# Designing a minibinder against a DinB family protein

A loop methionine, with its long, flexible, sulfur-containing side chain, marks the binding site on our target, a DinB family protein from Acidobacteriota. Beside it lies a helical surface of mostly small or hydrophobic residues, bordered by charged ones. Nothing here comes from a binding experiment: every structure and outcome is a computed prediction.

Target sequence: MIRPETVLESWKTVRQDTAQAVEDFPAAELDFKPVEGMMTFREIVRHILEAGHAIVGMLLDGVENMATPQFRESLQKYMVELPATPDAAALATALRGNMELRSSQLAQRPADFYEQVVTRFDGQQVTRLEMIQFVKEHELTHRAQLFVYLRLKGVVPCTTRRRMAKQQKA

Starting binder, 73 residues: SDFFDKVLKLGDEGDLDVAVYILYFLFEYQPQLFDSEEDYEDFVKKGKAILDKFFDDFDDEQQAFYENHVYNK

The two are predicted to dock like this:
């Protein structure tokens, strides 16, 4: 059985590299997108932050059914405080601060909180721990986009730099 | 478009960041970003070949993600 603290530590590690990607991207180009129809770099980062904040917020408030007509309206309860057009520093600060906030709140919950079954927005029955795993996976999906945007700007992502450093020492 | 061609080229050359992007892109099903359904299907075919080629270079979570969500689609 996967333990909640293992999931939380994994998500913290994912978030650290998301925030680093934001700091590594050219600050003047946050509205870059490679193809019409894709999100800009700024929009992807806001989406990562807002989705994690809202879903975890609902779990902490005891929401058990996310497959309701009121779901979109409920997201408005979980707004992240940001400028209308946040710069890289504001986004990186919010990413790190929100991880600290949500992980602290989750770490205080007992085991039966995580074992509780809830209804996901697509109707599937999952545990709260599985919902938190989905939030991490969603961030990983979008972080991969951020890393490709970095590559398009000639910047090597931090995960790759770390891997290359290990290969050179081996 | 030129972007997707570049993605396939970099992935086939072994750029692991790009291969991981392909993994998650194929899961999301976004044919509207392509000029035709045939172009999308060609990208999917070539993308899966890249994922197969570099599967052993993915970490455990990425390998599981591929097997559970992408391989049979």
């Amino acid at each position: 059985m996967i333990r909640p603290e293992t999931v939380l530590e994994s998500w913290k590690t994912v978030r650290q590299d998301t925030a680093q990607a934001v700091e590594d991207f050219p600050a003047a180009e946050l509205d870059f997108k490679p193809v019409e129809g894709m999100m800009t770099f700024r929009e992807i980062v806001r989406h990562i932050l807002e989705a994690g904040h809202a879903i975890v917020g609902m779990l902490l408030d005891g929401v058990e059914n996310m497959a309701t007509p009121q779901f979109r309206e409920s997201l408005q309860k979980y707004m992240v405080e940001l400028p209308a057009t946040p710069d890289a520093a504001a986004l990186a600060t919010a990413l790190r601060g929100n991880m600290e906030l949500r992980s602290s709140q989750l770490a205080q919950r007992p085991a039966d909180f995580y074992e509780q079954v809830v209804t996901r927005f697509d109707g599937q029955q999952v545990t709260r721990l599985e919902m938190i795993q989905f939030v991490k996976e969603h961030e990983l999906t979008h972080r991969a986009q951020l890393f490709v945007y970095l590559r398009l700007k000639g910047v090597v992502p931090c995960t790759t730099r770390r891997r290359m450093a290990k290969q050179q020492k081996a | 478009s030129d972007f997707f061609d570049k993605v396939l080229k970099l992935g086939d050359e072994g750029d692991l960041d790009v291969a991981v992007y392909i993994l998650y892109f194929l899961f999301e099903y976004q044919p509207q970003l392509f000029d035709s359904e045939e172009d999308y299907e060609d990208f999917v075919k070539k993308g899966k070949a890249i994922l197969d080629k570099f599967f052993d270079d993915f970490d455990d979570e990425q390998q599981a993600f591929y097997e559970n969500h992408v391989y049979n689609k």

The methionine is target M38. In the starting model it meets binder F3 and F4, from helix 1, and binder L33, from a loop. Binder helix 2 lays Y21 and Y24 against the helical surface, while binder D15 and E61 form salt bridges with target R151 and K136, respectively.

Each round mutates the incumbent, the best design so far. Mutations carry forward only when the variant replaces it.

## The methionine loop and the helix 4 salt bridge

Round 1 makes F4L/L33F. Binder F4 rests against target M38, and binder L33 against target G37 and M38. Is this variant predicted to be a stronger binder?

Result: No, it is a weaker binder in the model. L4 has no stable target contact, and F33 keeps M38 but loses G37. Exchanging the aromatic and branched side chains probably spoils their fit around the loop, though this round cannot apportion the loss.

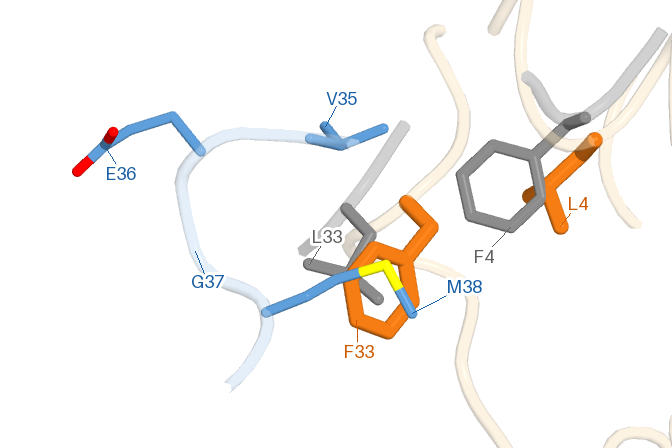
F4L/L33F near target V35, E36, G37 and M38, with old side chains in gray, new ones in orange and target residues in blue. In every panel, a dashed line is a polar contact in that particular model; the text follows the consensus of the predictions, so the two can differ.

Round 2 makes E61A, replacing the helix 4 glutamate that pairs with target K136. Is this a neutral change as far as predicted binding goes?

Result: No, it is predicted to be detrimental. A61 makes no lasting contact with the target. Alanine is short and uncharged, so the missing salt bridge is the likely cost.

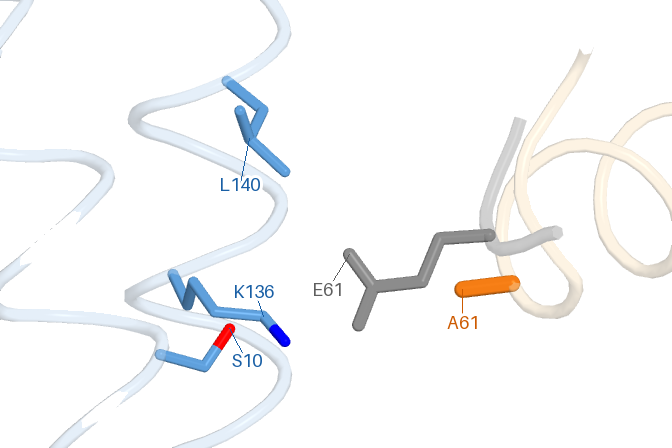
E61A with target S10, K136 and L140.

Round 3 makes F4Y, adding a hydroxyl to the ring that lies against target M38. Does it reduce the binder's modelled affinity?

Result: Yes, modelled affinity falls sharply. Y4 only grazes M38, and binder L33 loses its contacts with target G37 and M38. The polar hydroxyl may be hard to accommodate in this hydrophobic cluster, unsettling a neighbor as well.

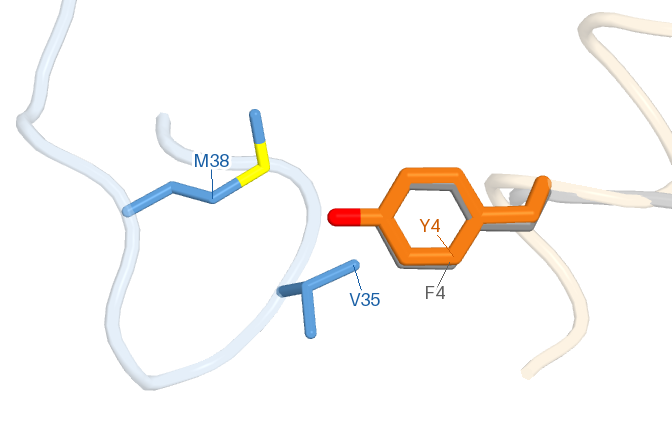
F4Y with target V35 and M38.

## Helix 2 and its surroundings

Round 4 makes Y24Q in helix 2, where the tyrosine leans on target T141. Should we expect a downgrade from the incumbent?

Result: Yes, a large predicted downgrade. The variant cannot be placed reliably on the target, so its contacts are unknown. A flexible, polar glutamine is plausibly a poor substitute for the broad packing surface of a ring.

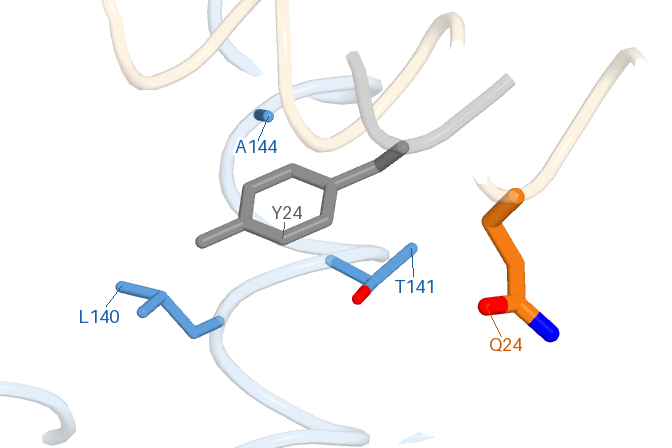
Y24Q with target L140, T141 and A144.

Round 5 makes Y29G in the loop after helix 2, where the tyrosine has no persistent target contact. Would predicted binding suffer?

Result: No, predicted binding actually improves, and the Y29G variant becomes the incumbent. G29 does not engage the target either, so contacts do not explain the gain. Glycine permits backbone angles that other residues disfavor, which might ease the turn out of the helix.

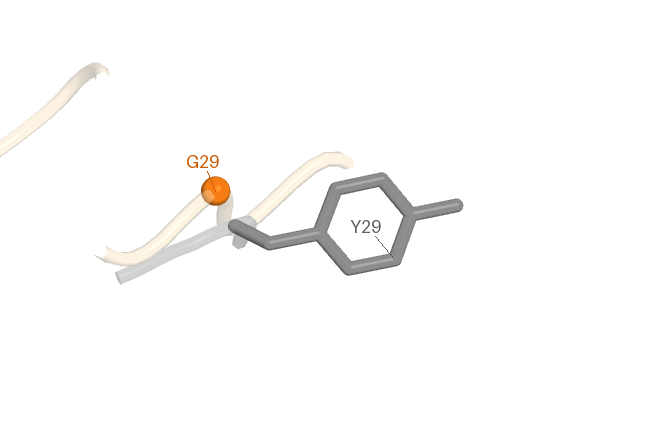
Y29G, with no target residue close enough to draw.

Round 6 makes E41Y/Y71K, in helix 3 and the binder's tail. Neither original residue has a regular partner on the target. Does the pair make for a weaker binder in the model?

Result: Not weaker, just about equivalent in predicted binding, so the incumbent stays. Y41 and K71 also remain off the interface, which fits the lack of effect.

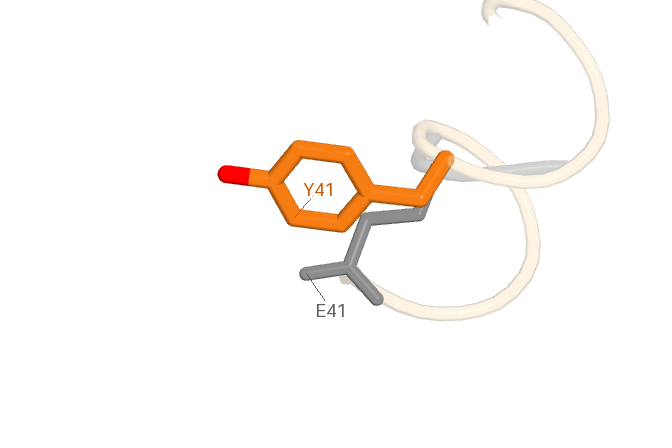
E41Y, with no target residue near enough to show.

Round 7 makes L33N, replacing the loop leucine that covers target G37 and M38. Is this variant expected to be a stronger binder?

Result: No, it is predicted to be weaker. N33 holds neither contact. Asparagine is close to leucine in size but polar, which suggests that this stretch of target loop prefers a hydrophobic partner.

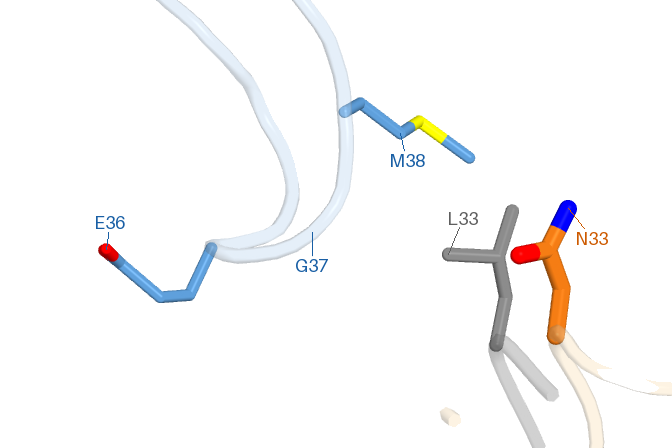
L33N with target E36, G37 and M38.

Round 8 makes Y21M in helix 2, where the tyrosine spans target A144, Q145 and V148. Is the mutation neutral for computed binding?

Result: No, it is computed to be highly detrimental. M21 keeps A144 and V148 but loses Q145, while binder D17 gains a contact with target F147. Hydrophobicity alone seems insufficient here: methionine lacks both the flat ring and the polar tip that may suit this mixed surface.

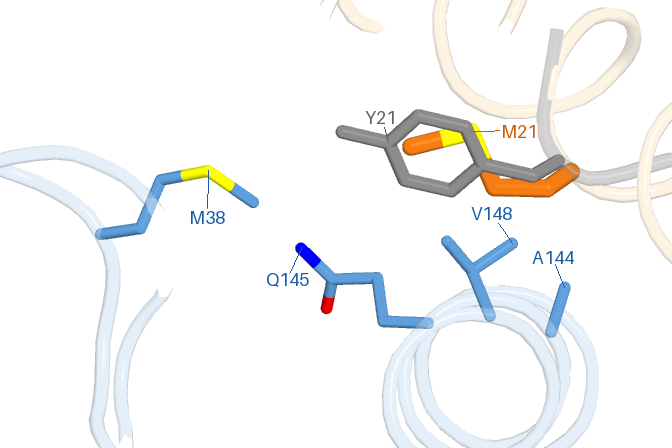
Y21M with target M38, A144, Q145 and V148.

## Across the binder's helices

Round 9 makes D57L/H69R, in helices 3 and 4. Neither original residue touches the target consistently. Does the pair reduce predicted affinity?

Result: Yes, predicted affinity drops steeply. L57 finds no stable partner, R69 just brushes target E137, and binder D17 picks up target F147. These contacts do not account for the loss, and this round alone cannot assign it to either mutation.

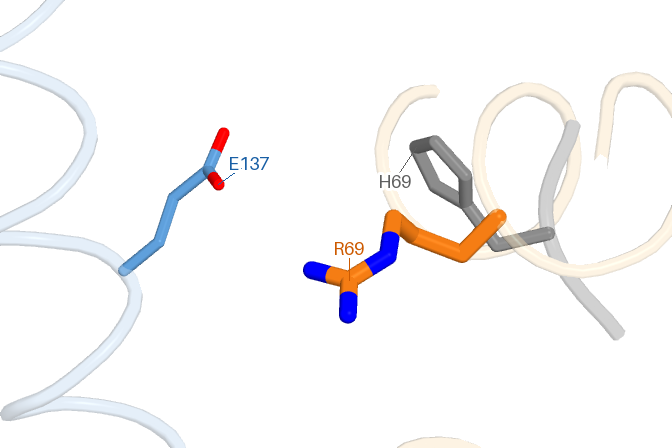
H69R with target E137.

Round 10 makes K6I in helix 1, where the lysine lies against target L152. Should this variant be considered a downgrade from the incumbent?

Result: Yes, the prediction is a severe downgrade, with no trustworthy bound arrangement. Lysine can offer its hydrocarbon stem to a leucine while keeping its charge in water. Isoleucine is shorter, uncharged and branched near the backbone, so it may fit neither that role nor the helix.

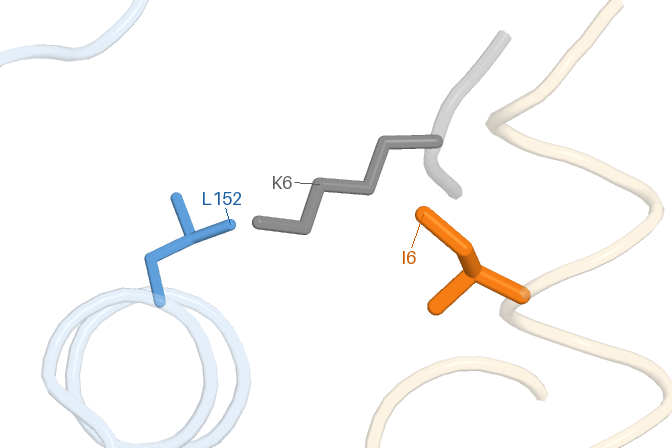
K6I beside target L152, with the variant laid onto the earlier design's pose.

Round 11 makes K6L/Y21F. Binder K6 touches target L152, and binder Y21 touches target A144, Q145 and V148. With both replaced, would modelled binding suffer?

Result: Yes, modelled binding suffers greatly, and the variant's placement is too uncertain to read contacts from. Both mutations remove a polar tip. The loss is consistent with a need for lysine at position 6, but the missing hydroxyl at position 21 could also be responsible.

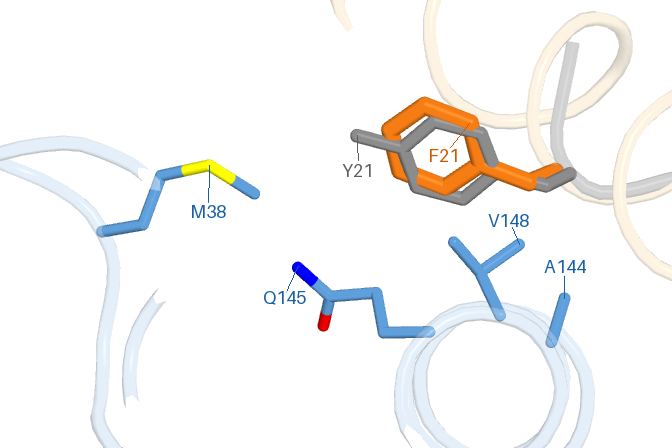
Y21F near target M38, A144, Q145 and V148, with the variant superimposed on the earlier design's pose.

Round 12 makes E41Y by itself, at a helix 3 glutamate outside the interface. Does this change make the binder weaker, as predicted?

Result: Not weaker; predicted binding is roughly equivalent, and the mutation is not kept. Y41 forms no lasting target contact. Together with round 6, this suggests that Y71K also has little effect.

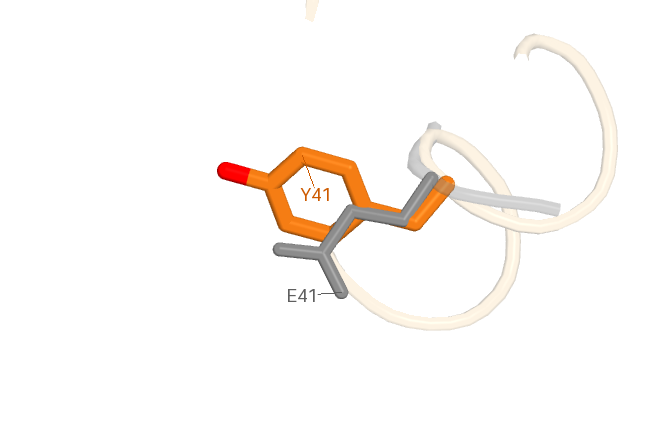
E41Y, with no target residue within drawing range.

## The threonine edge and the hydrophobic patch

Round 13 makes E28Q in helix 2, where the glutamate only skims target T141. Is this variant a stronger binder in the model?

Result: No, it is predicted to bind about as well, and the incumbent stands. Q28 has the same glancing contact with T141, so the negative charge appears to contribute little.

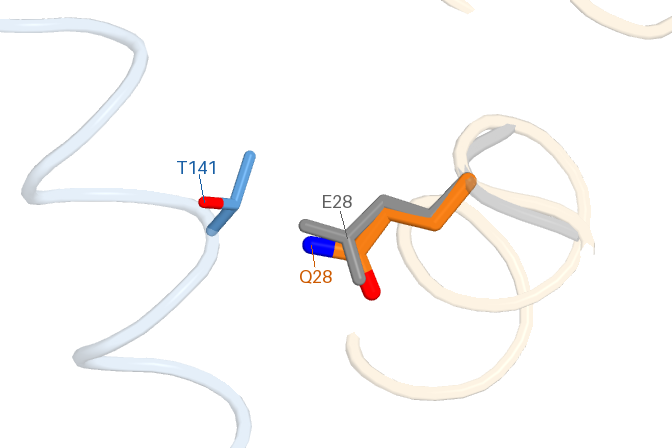
E28Q with target T141.

Round 14 makes F3Y in helix 1, where the phenylalanine nestles among target P34, V35, M38, V148 and L152. Is this a neutral change for predicted binding?

Result: No, it is detrimental in the prediction. Y3 touches the same residues, so lost contacts are not the explanation. More likely, its hydroxyl gives up water on entering a hydrophobic patch and receives no good hydrogen bond in return.

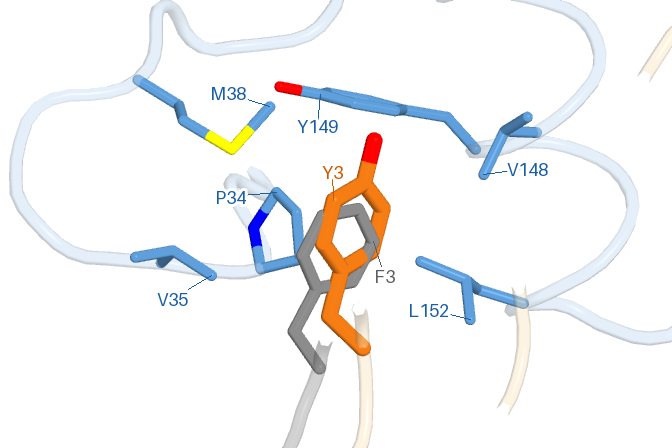
F3Y with target P34, V35, M38, V148, Y149 and L152.

Round 15 makes E28D, shortening the acidic side chain that lightly touches target T141. Does it reduce expected affinity?

Result: No, expected affinity seems steady, and the incumbent is unchanged. D28 no longer keeps contact with the target. Since neither removing the charge nor shortening the chain matters much, position 28 probably carries little of the interface.

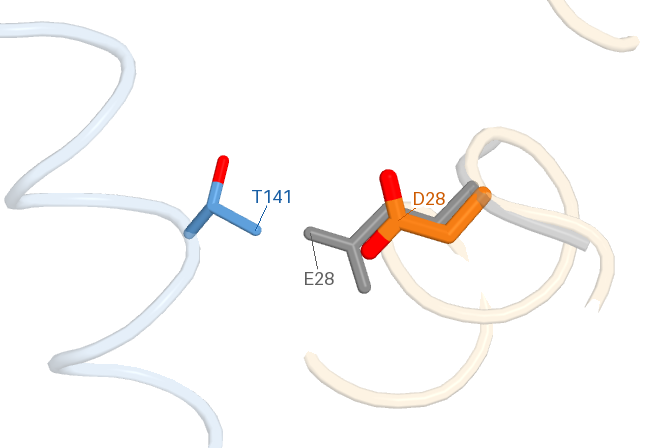
E28D with target T141.

## The ends of helices 4 and 1

Round 16 makes H69R alone, replacing a helix 4 histidine that has no settled target contact. Should we count this variant as a downgrade from the incumbent?

Result: No, it is a predicted upgrade, and H69R joins Y29G in the new incumbent. R69 forms a salt bridge with target E137, probably helped by arginine's longer reach and dependable positive charge. The large loss in round 9 therefore points to D57L, either by itself or in combination with H69R.

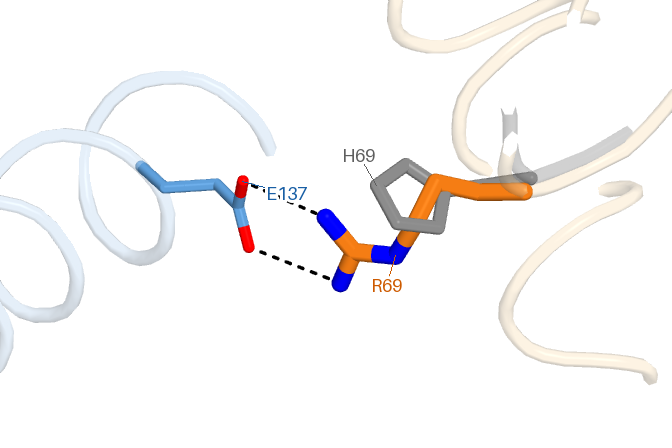
H69R beside target E137.

Round 17 makes L10W/F27D, in helices 1 and 2. Neither original side chain stays in contact with the target. With these mutations, would computed binding suffer?

Result: No, computed binding improves, and both mutations enter the incumbent. W10 lies against target R151 and L152, while D27 remains off the interface. Binder D17 gains a hydrogen bond to target T159, but gives up a salt bridge with target R151 and its contact with target P157. Tryptophan's broad ring plausibly covers the arginine stem and neighboring leucine, but neither mutation is tested alone, so the gain belongs to the pair.

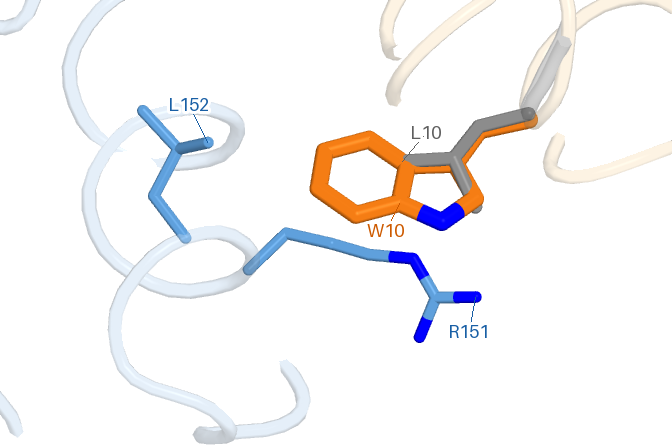
L10W with target R151 and L152.

## The whole interface

The best design carries L10W/F27D/Y29G/H69R and is predicted to bind far better than the starting design.

Final sequence: SDFFDKVLKWGDEGDLDVAVYILYFLDEGQPQLFDSEEDYEDFVKKGKAILDKFFDDFDDEQQAFYENRVYNK

Its interface is modelled with confidence. Binder Y24 now spans target L140, T141 and A144, and binder F65 joins R69 at target E137. Binder D17 touches target F147, hydrogen bonds to target T159 and T160, and forms a salt bridge with target R163, which binder L16 also contacts.

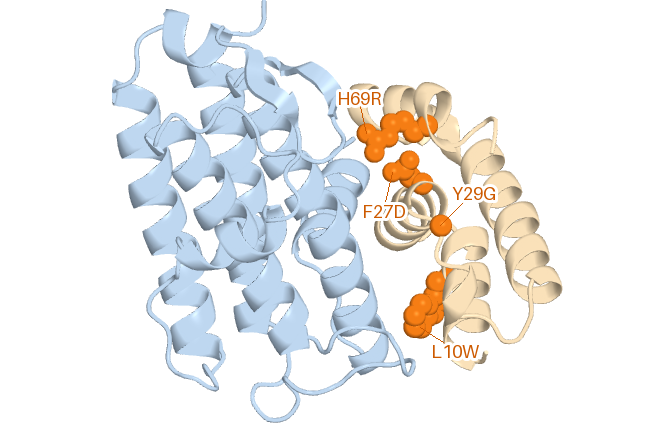
The final complex, with the target in pale blue, the binder in pale orange and the side chains that differ from the start as orange spheres.

## What this target wants from a binder

Around target M38, the predictions favor nonpolar side chains: phenylalanine at binder positions 3 and 4, and leucine at 33. Along the target helix from L140 to V148, they favor tyrosines at binder positions 21 and 24. Near target L152, they favor keeping binder K6 and adding W10, the latter tested only together with D27.

At the charged borders, the favored design pairs opposites: binder E61 with target K136, binder R69 with target E137, and binder D15 and D17 with target R151 and R163, although those aspartates are never varied. Away from the contacts, glycine is preferred to tyrosine at binder position 29, while positions 28, 41 and 71 tolerate the changes tried.

The predictions argue against adding hydroxyls to binder F3 or F4, making L33 polar, trading the rings of Y21 or Y24 for flexible chains, or removing the E61 salt bridge. They also caution against assuming that more hydrophobic is better, since every variant that puts a hydrophobic residue in place of binder K6 or D57 is predicted to bind far worse.